# Interface edits in a minibinder against a putative NAD(P)H nitroreductase

The target was a putative NAD(P)H nitroreductase from Reinekea.

Target sequence: MTFIENTDFLTGLQQRVSHPRLTAPAPNSDQMASCYQAAFRAPDHGRLRPWRFVEAQGDQRQALGAVLAQAMLLAQPELTDAQVDKLVNGPLRAPLVILCYAHLTEHPKVPASEQLLATGCAVYGLSLALRALGFGSVWRTGESCYTPAVHRALGLGADDQLVGYLYVGTATTADKSVPELSQDDFVSQFSPL

Starting binder sequence: EEEDEGERAYRYALIMIIAVFLVMGELVEEYGMSPEEAFEVMRRNLRREERRLLKRYPEDSEAYRRVEEVFEIARELVEELARRFQQ

The two are predicted to dock like this:
Amino acid sequence: MTFIENTDFLTGLQQRVSHPRLTAPAPNSDQMASCYQAAFRAPDHGRLRPWRFVEAQGDQRQALGAVLAQAMLLAQPELTDAQVDKLVNGPLRAPLVILCYAHLTEHPKVPASEQLLATGCAVYGLSLALRALGFGSVWRTGESCYTPAVHRALGLGADDQLVGYLYVGTATTADKSVPELSQDDFVSQFSPL
Amino acid sequence: EEEDEGERAYRYALIMIIAVFLVMGELVEEYGMSPEEAFEVMRRNLRREERRLLKRYPEDSEAYRRVEEVFEIARELVEELARRFQQ
């Protein structure tokens, strides 16, 4: 088998950064369809295709924020007004917000943890594809991802697990520098004794 | 077509009110609430949301008045529904 070298792709992976400050325009539907095709190439044991994506844009972002806030308030009645405001206004910070969740299945050989990893790979692949088309994104999580009231209010079932919210749009700042990490801190040789 | 501040305030308040009703409808059975408990939570959350949203606008503004009006309608609806459950 012959490998094809692509240093432009490698450089793109090495230079990936999140863009927390996003404005219009969001990708159009053809651009998003192209990005989802890249996301669907995630490695996926058992070909279970556990990833699910729900887009919110325009007024859907206000509705999303309202639902998140009210569901969290039912779960945690002690939330402050500032905390409620943060939940309500969170989805308004980008022109497109994508709810990312895994649809988990009981499988004799593929545990839920591997299905979650496949979903994470799909979200990561989506973020790389968006960058390749000139868009920015940031993947946010938080307590709402693990709050059953939120899952029910969003219409997610008992076997569904939020993995986060991907905020998407046009970046308003230059790419920040990539951290320099030492390979020795993270990579070692197998040493059996 | 441009939307003035009063229209935006009304729409924003309406979205919040719909979320209160939607979330309660989805969760009343999951939380095992009696109808009385559910309506009391709805009253509380509507008061809280109205207070929170009114802080955004001057008290003499059209936006403030529009928010008050839609929350008054929402409270009347909750009381109508609560009364029907008592019968």

All structures and effects on binding reported here were predicted by computation, and none was measured.

## N45W

The first candidate carried N45W in the binder's second helix and ranked far worse than the starting design. N45 had rested against target L73, whereas the tryptophan variant could not be placed reliably on the target. The indole ring may have been too bulky for this site. The starting sequence remained the working design.

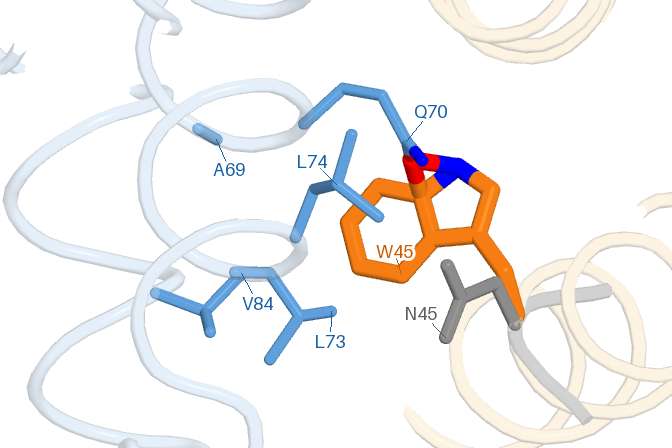
N45W is shown near target Q70, L73 and L74, with the old side chain in gray, the new one in orange and target residues in blue. These views use one predicted model apiece and draw its polar contacts as dashes; the discussion ignores those that don't recur across predictions.

## E36D

E36D, also in the second helix, left the ranking essentially unchanged. Neither side chain made a lasting contact with the target, so shortening the residue while preserving its charge probably had little bearing on the interface. The edit was not kept.

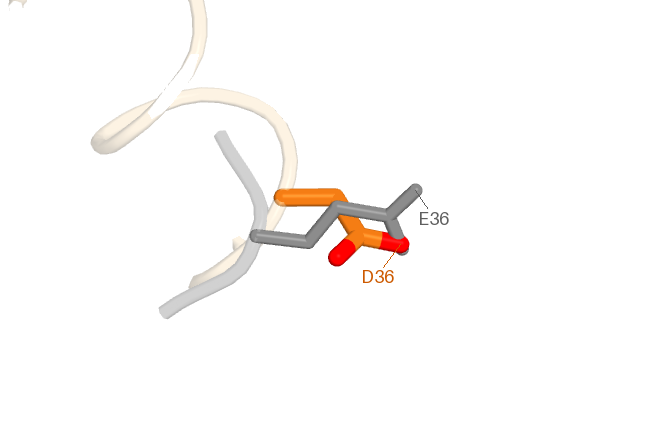
E36D is shown with no target residue close enough to be drawn.

## L22Q and E26A

L22Q and E26A, both in the first helix, together produced a predicted gain. Binder L22 had only grazed target V67, and Q22 lightly touched both V67 and A153. E26 had made marginal contact with target R152, whereas A26 hydrogen-bonded to it through the backbone. Elsewhere, binder I15 gained contact with target A63, and binder R11 lost its hydrogen bond to target Q62.

The smaller alanine may have let R152 approach the helix backbone, although the two edits could not be credited separately. This candidate became the working design.

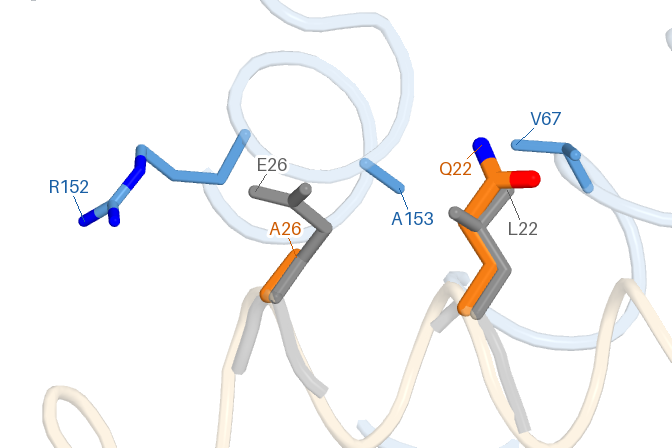
L22Q and E26A are shown with target V67, R152 and A153.

## Y31F and N45L

A candidate combining Y31F and N45L ranked worse. Binder Y31 had lain against target L74 and A149, while F31, lacking the hydroxyl, lay against R152 instead. L45 settled on target L73, which N45 had only brushed in the working design.

Among other shifts, binder Q22 gained a hydrogen bond to the backbone of target A153, binder V23 lost contact with target V67, and binder R48 lost a hydrogen bond to the backbone of target T80. These mixed changes did not identify the cause, and neither edit was carried forward.

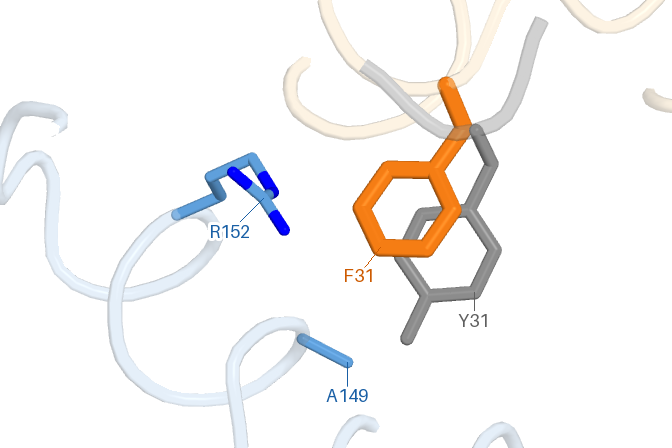
Y31F is shown with target A149 and R152, with the old binder laid onto the new pose.

## R51E

With R51E in the second helix, the candidate ranked about level with the working design. Binder R51 had formed a salt bridge with target D81, and the glutamate made no persistent contact. Binder R52 gained contact with D81, and other basic residues lay nearby, so the R51 bridge may have been redundant. R51 was retained.

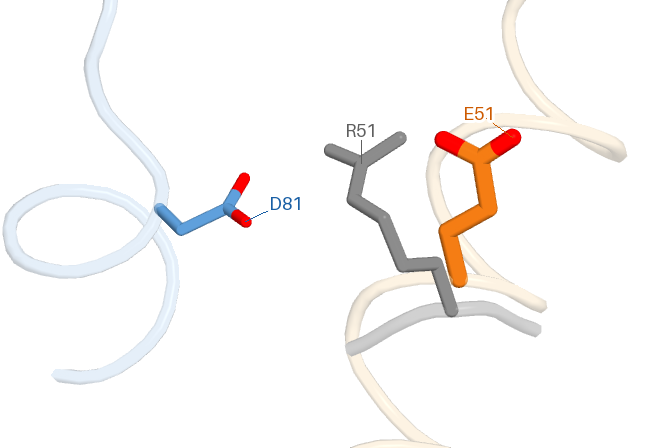
R51E is shown with target D81.

## Y12L and R52Q

Y12L and R52Q together gave a predicted loss. In the first helix, L12 preserved the tyrosine's contact with target Q62. In the second, R52 had lain against target V84 and D85 and formed a salt bridge with D85, whereas the neutral Q52 only skimmed D81 and D85. The hydrogen bond from binder R48 to the target T80 backbone also disappeared. Either the lost charge or the lost aromatic ring could have contributed, and the working design stayed as it was.

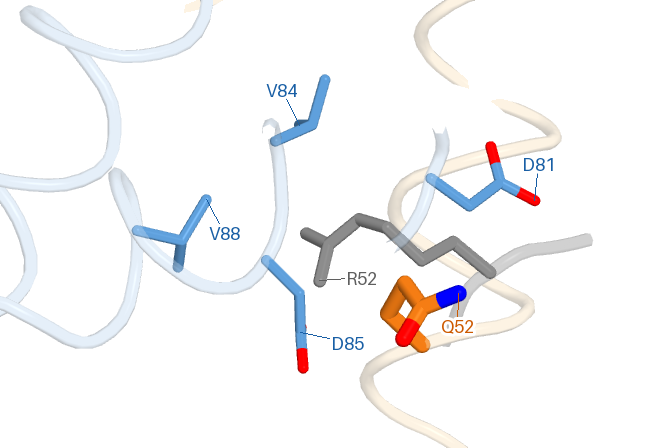
R52Q is shown with target D81, V84, D85 and V88.

## V23I and E49F

The candidate with V23I and E49F ranked far worse. Binder V23 had been nestled among target V67, Q70, A71 and L74, and binder E49 had hydrogen-bonded to target Q70. The edited binder had no dependable modelled position on the target. Isoleucine may have crowded a snug site, and phenylalanine could not supply the side-chain hydrogen bond, but their effects were not separable. Both edits were dropped.

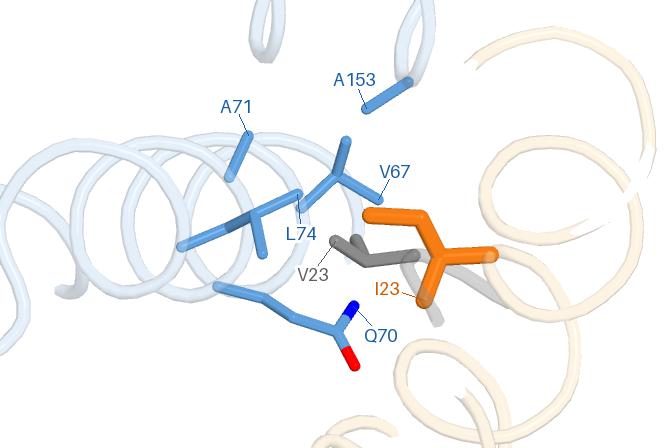
V23I is shown with target V67, Q70, A71, L74 and A153.

## L27E and E30S

L27E and E30S, about a turn apart in the first helix, ranked better as a pair. Binder L27 had contacted target L74, A149 and R152. E27 kept the L74 and R152 contacts and added a salt bridge to R152. S30 still rested against R152 but gave up the bridge that E30 had made.

The acidic partner of R152 thus moved to position 27, where glutamate could plausibly pair its charge while its methylene groups covered L74. In addition, binder A26 came against target R152, Q22 hydrogen-bonded to the target A153 backbone, and Y12 reached target V88. Some contacts were lost, including binder Y31 with target A149 and V23 with target V67. Both edits entered the working design.

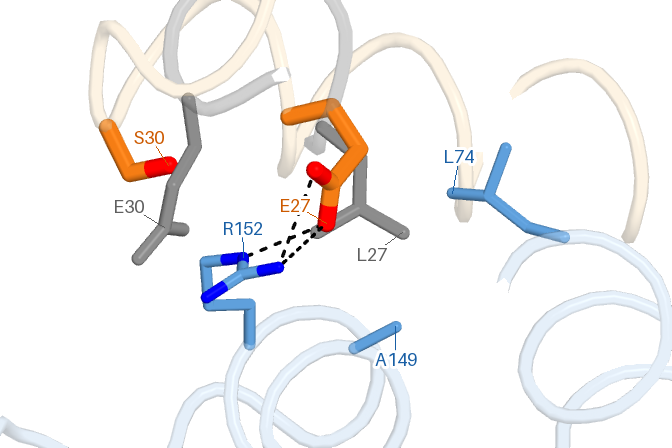
L27E and E30S are shown with target L74, A149 and R152.

## M16V and V23W

Combining M16V and V23W in the first helix caused a large predicted loss. Binder M16 had touched target A66 and V88, and V23 had sat against target Q70, A71 and L74. No trustworthy binding arrangement emerged for this candidate. As with V23I, a larger side chain at position 23 may have obstructed close approach, although the shorter, β-branched V16 could also have contributed. Neither edit was kept.

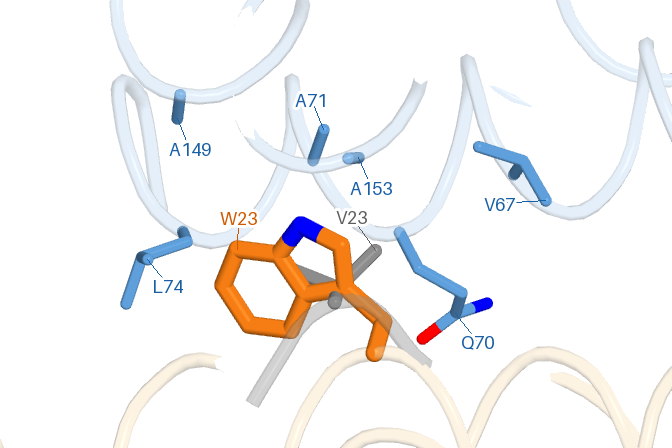
V23W is shown with target V67, Q70, A71, L74, A149 and A153.

## M16Q

M16Q alone made no appreciable difference to the ranking. The methionine's contacts with target A66 and V88 gave way to glancing ones with A66, Q70 and V88, and binder Y12 lost contact with target Q62. Tolerance of a polar residue of similar length suggested that close hydrophobic packing was not essential here. M16 stayed in the working design.

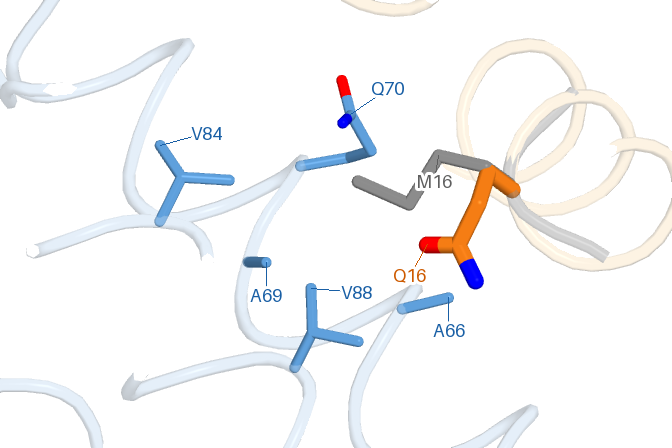
M16Q is shown with target A66, A69, Q70, V84 and V88.

## A19P and R48E

The candidate carrying A19P and R48E ranked far worse. P19 kept the alanine's contacts with target A66, V67 and Q70. Binder R48 had lain along target L73, hydrogen-bonded to the L79 backbone and formed a salt bridge with D81, and E48 maintained none of these. The salt bridge between binder R52 and target D85 was also lost.

Reversing the charge near D81 was a plausible cause, but proline could also have strained the first helix despite its unchanged contacts. Both edits were discarded.

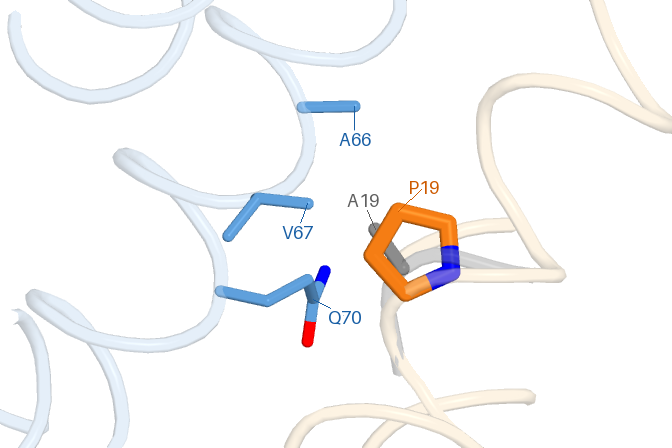
A19P is shown with target A66, V67 and Q70.

## R52A

R52A was roughly neutral in the ranking. Alanine kept contact with target D81 but lost the arginine's contact with V84 and its salt bridge to D85. Binder Y12 gained a hydrogen bond to target D85, which may have compensated. This hinted that the earlier loss with Y12L and R52Q involved removing the tyrosine, although the working design had changed in between. R52 was retained.

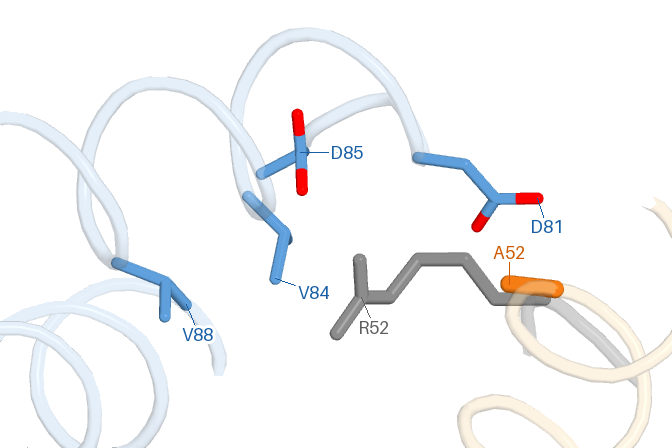
R52A is shown with target D81, V84, D85 and V88.

## M16F and E49Q

M16F with E49Q yielded neither a clear predicted gain nor a loss. F16 contacted target A66 and V88 as methionine had, and Q49 hydrogen-bonded to target Q70, which E49 had rested against. Salt bridges from binder R11 to target D59 and from binder R56 to target D85 disappeared. Position 16 therefore appeared to accommodate an aromatic ring, and position 49 a neutral amide. The edits were not adopted.

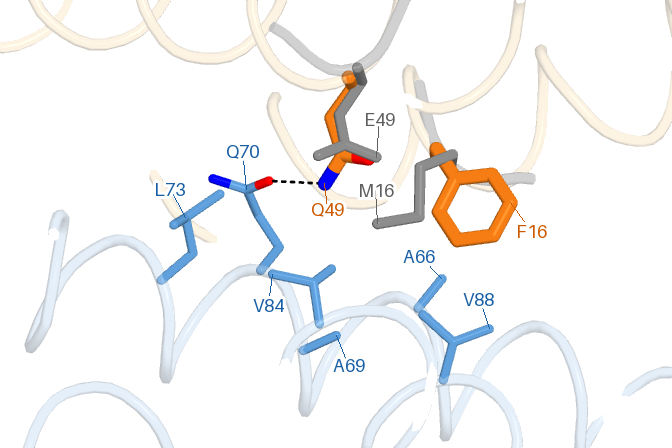
M16F and E49Q are shown with target A66, Q70, L73 and V88.

## N45L

Introduced on its own, N45L ranked better. Binder N45 had only brushed target Q70 and L73, whereas leucine fitted against L73. Binder E27 lost its packing against target R152 but kept the salt bridge.

A medium-sized aliphatic side chain probably covered L73 better than the polar asparagine, without the bulk of tryptophan. The result also pointed to Y31F as the likelier liability in the earlier pairing, though that candidate had lacked L27E and E30S. N45L joined the working design.

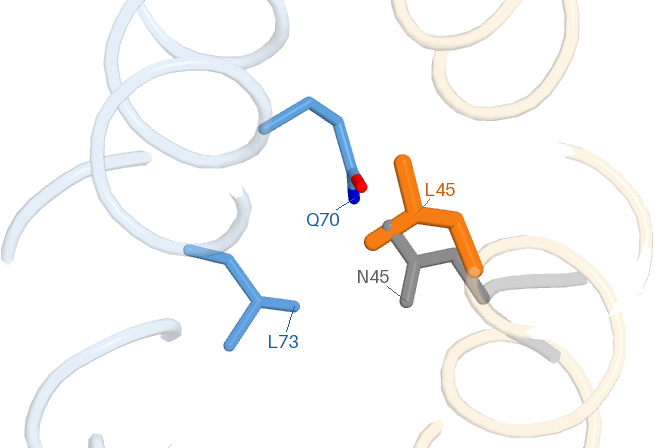
N45L is shown with target Q70 and L73.

## K55Y

The K55Y candidate ranked much the same as the working design. Binder K55 had formed a salt bridge with target D81, while the tyrosine made no sustained contact. Elsewhere, binder A19 gained contact with target Q70. As with R51E, this bridge seemed dispensable, possibly because binder R48 could still pair with D81. The edit was not kept.

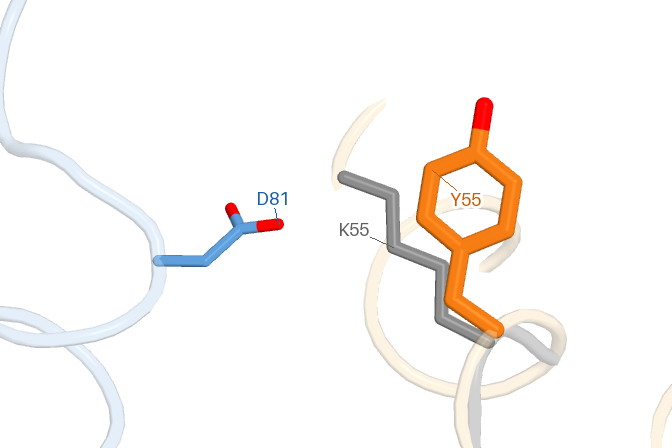
K55Y is shown with target D81.

## A82S

A82S, in the binder's third helix, had no discernible effect on the ranking. Neither residue engaged the target consistently, so the added hydroxyl presumably had no partner there. The working design was unchanged.

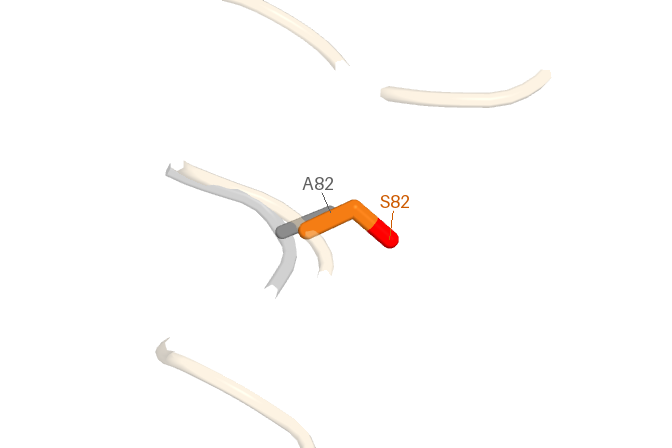
A82S is shown with no target residue close enough to be drawn.

## Final design

The best design carried L22Q, E26A, L27E, E30S and N45L. It ranked far better than the starting design, and its interface was predicted with confidence.

Final binder sequence: EEEDEGERAYRYALIMIIAVFQVMGAEVESYGMSPEEAFEVMRRLLRREERRLLKRYPEDSEAYRRVEEVFEIARELVEELARRFQQ

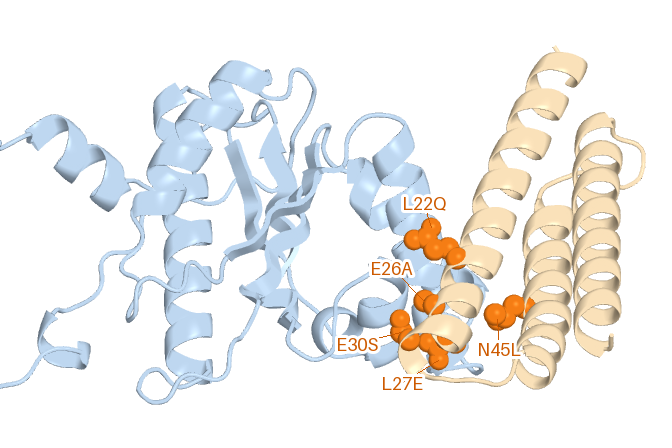
The final complex is shown with the target in pale blue, the binder in pale orange and the side chains that differ from the start as orange spheres.

## What the predictions favored

Along the binder's first helix, the predictions favored compact side chains, A19 and V23, against the target helix bearing A66, V67, Q70 and A71. Near target R152, they favored glutamate at binder position 27 with small residues at 26 and 30, accompanied by Q22 hydrogen-bonding to the target A153 backbone. These gains came from paired edits. Binder Y12, against target Q62 and V88, and Y31, against target R152, appeared worth keeping, while position 16 accepted methionine, glutamine or phenylalanine.

On the second helix, the clearest single-edit preference was leucine at binder position 45 against target L73. The modelled interface also featured arginine at 48, reaching target L73, L79 and D81, and a polar side chain at 49 facing target Q70. Basic residues suited the acidic target D81 and D85, but those at binder positions 51, 52 and 55 were individually replaceable.

The predictions argued most directly against tryptophan at binder position 45. Larger residues at 23, proline at 19, an acid at 48 and phenylalanine at 49 also warranted caution, although each appeared only alongside another edit in a candidate with a large predicted loss.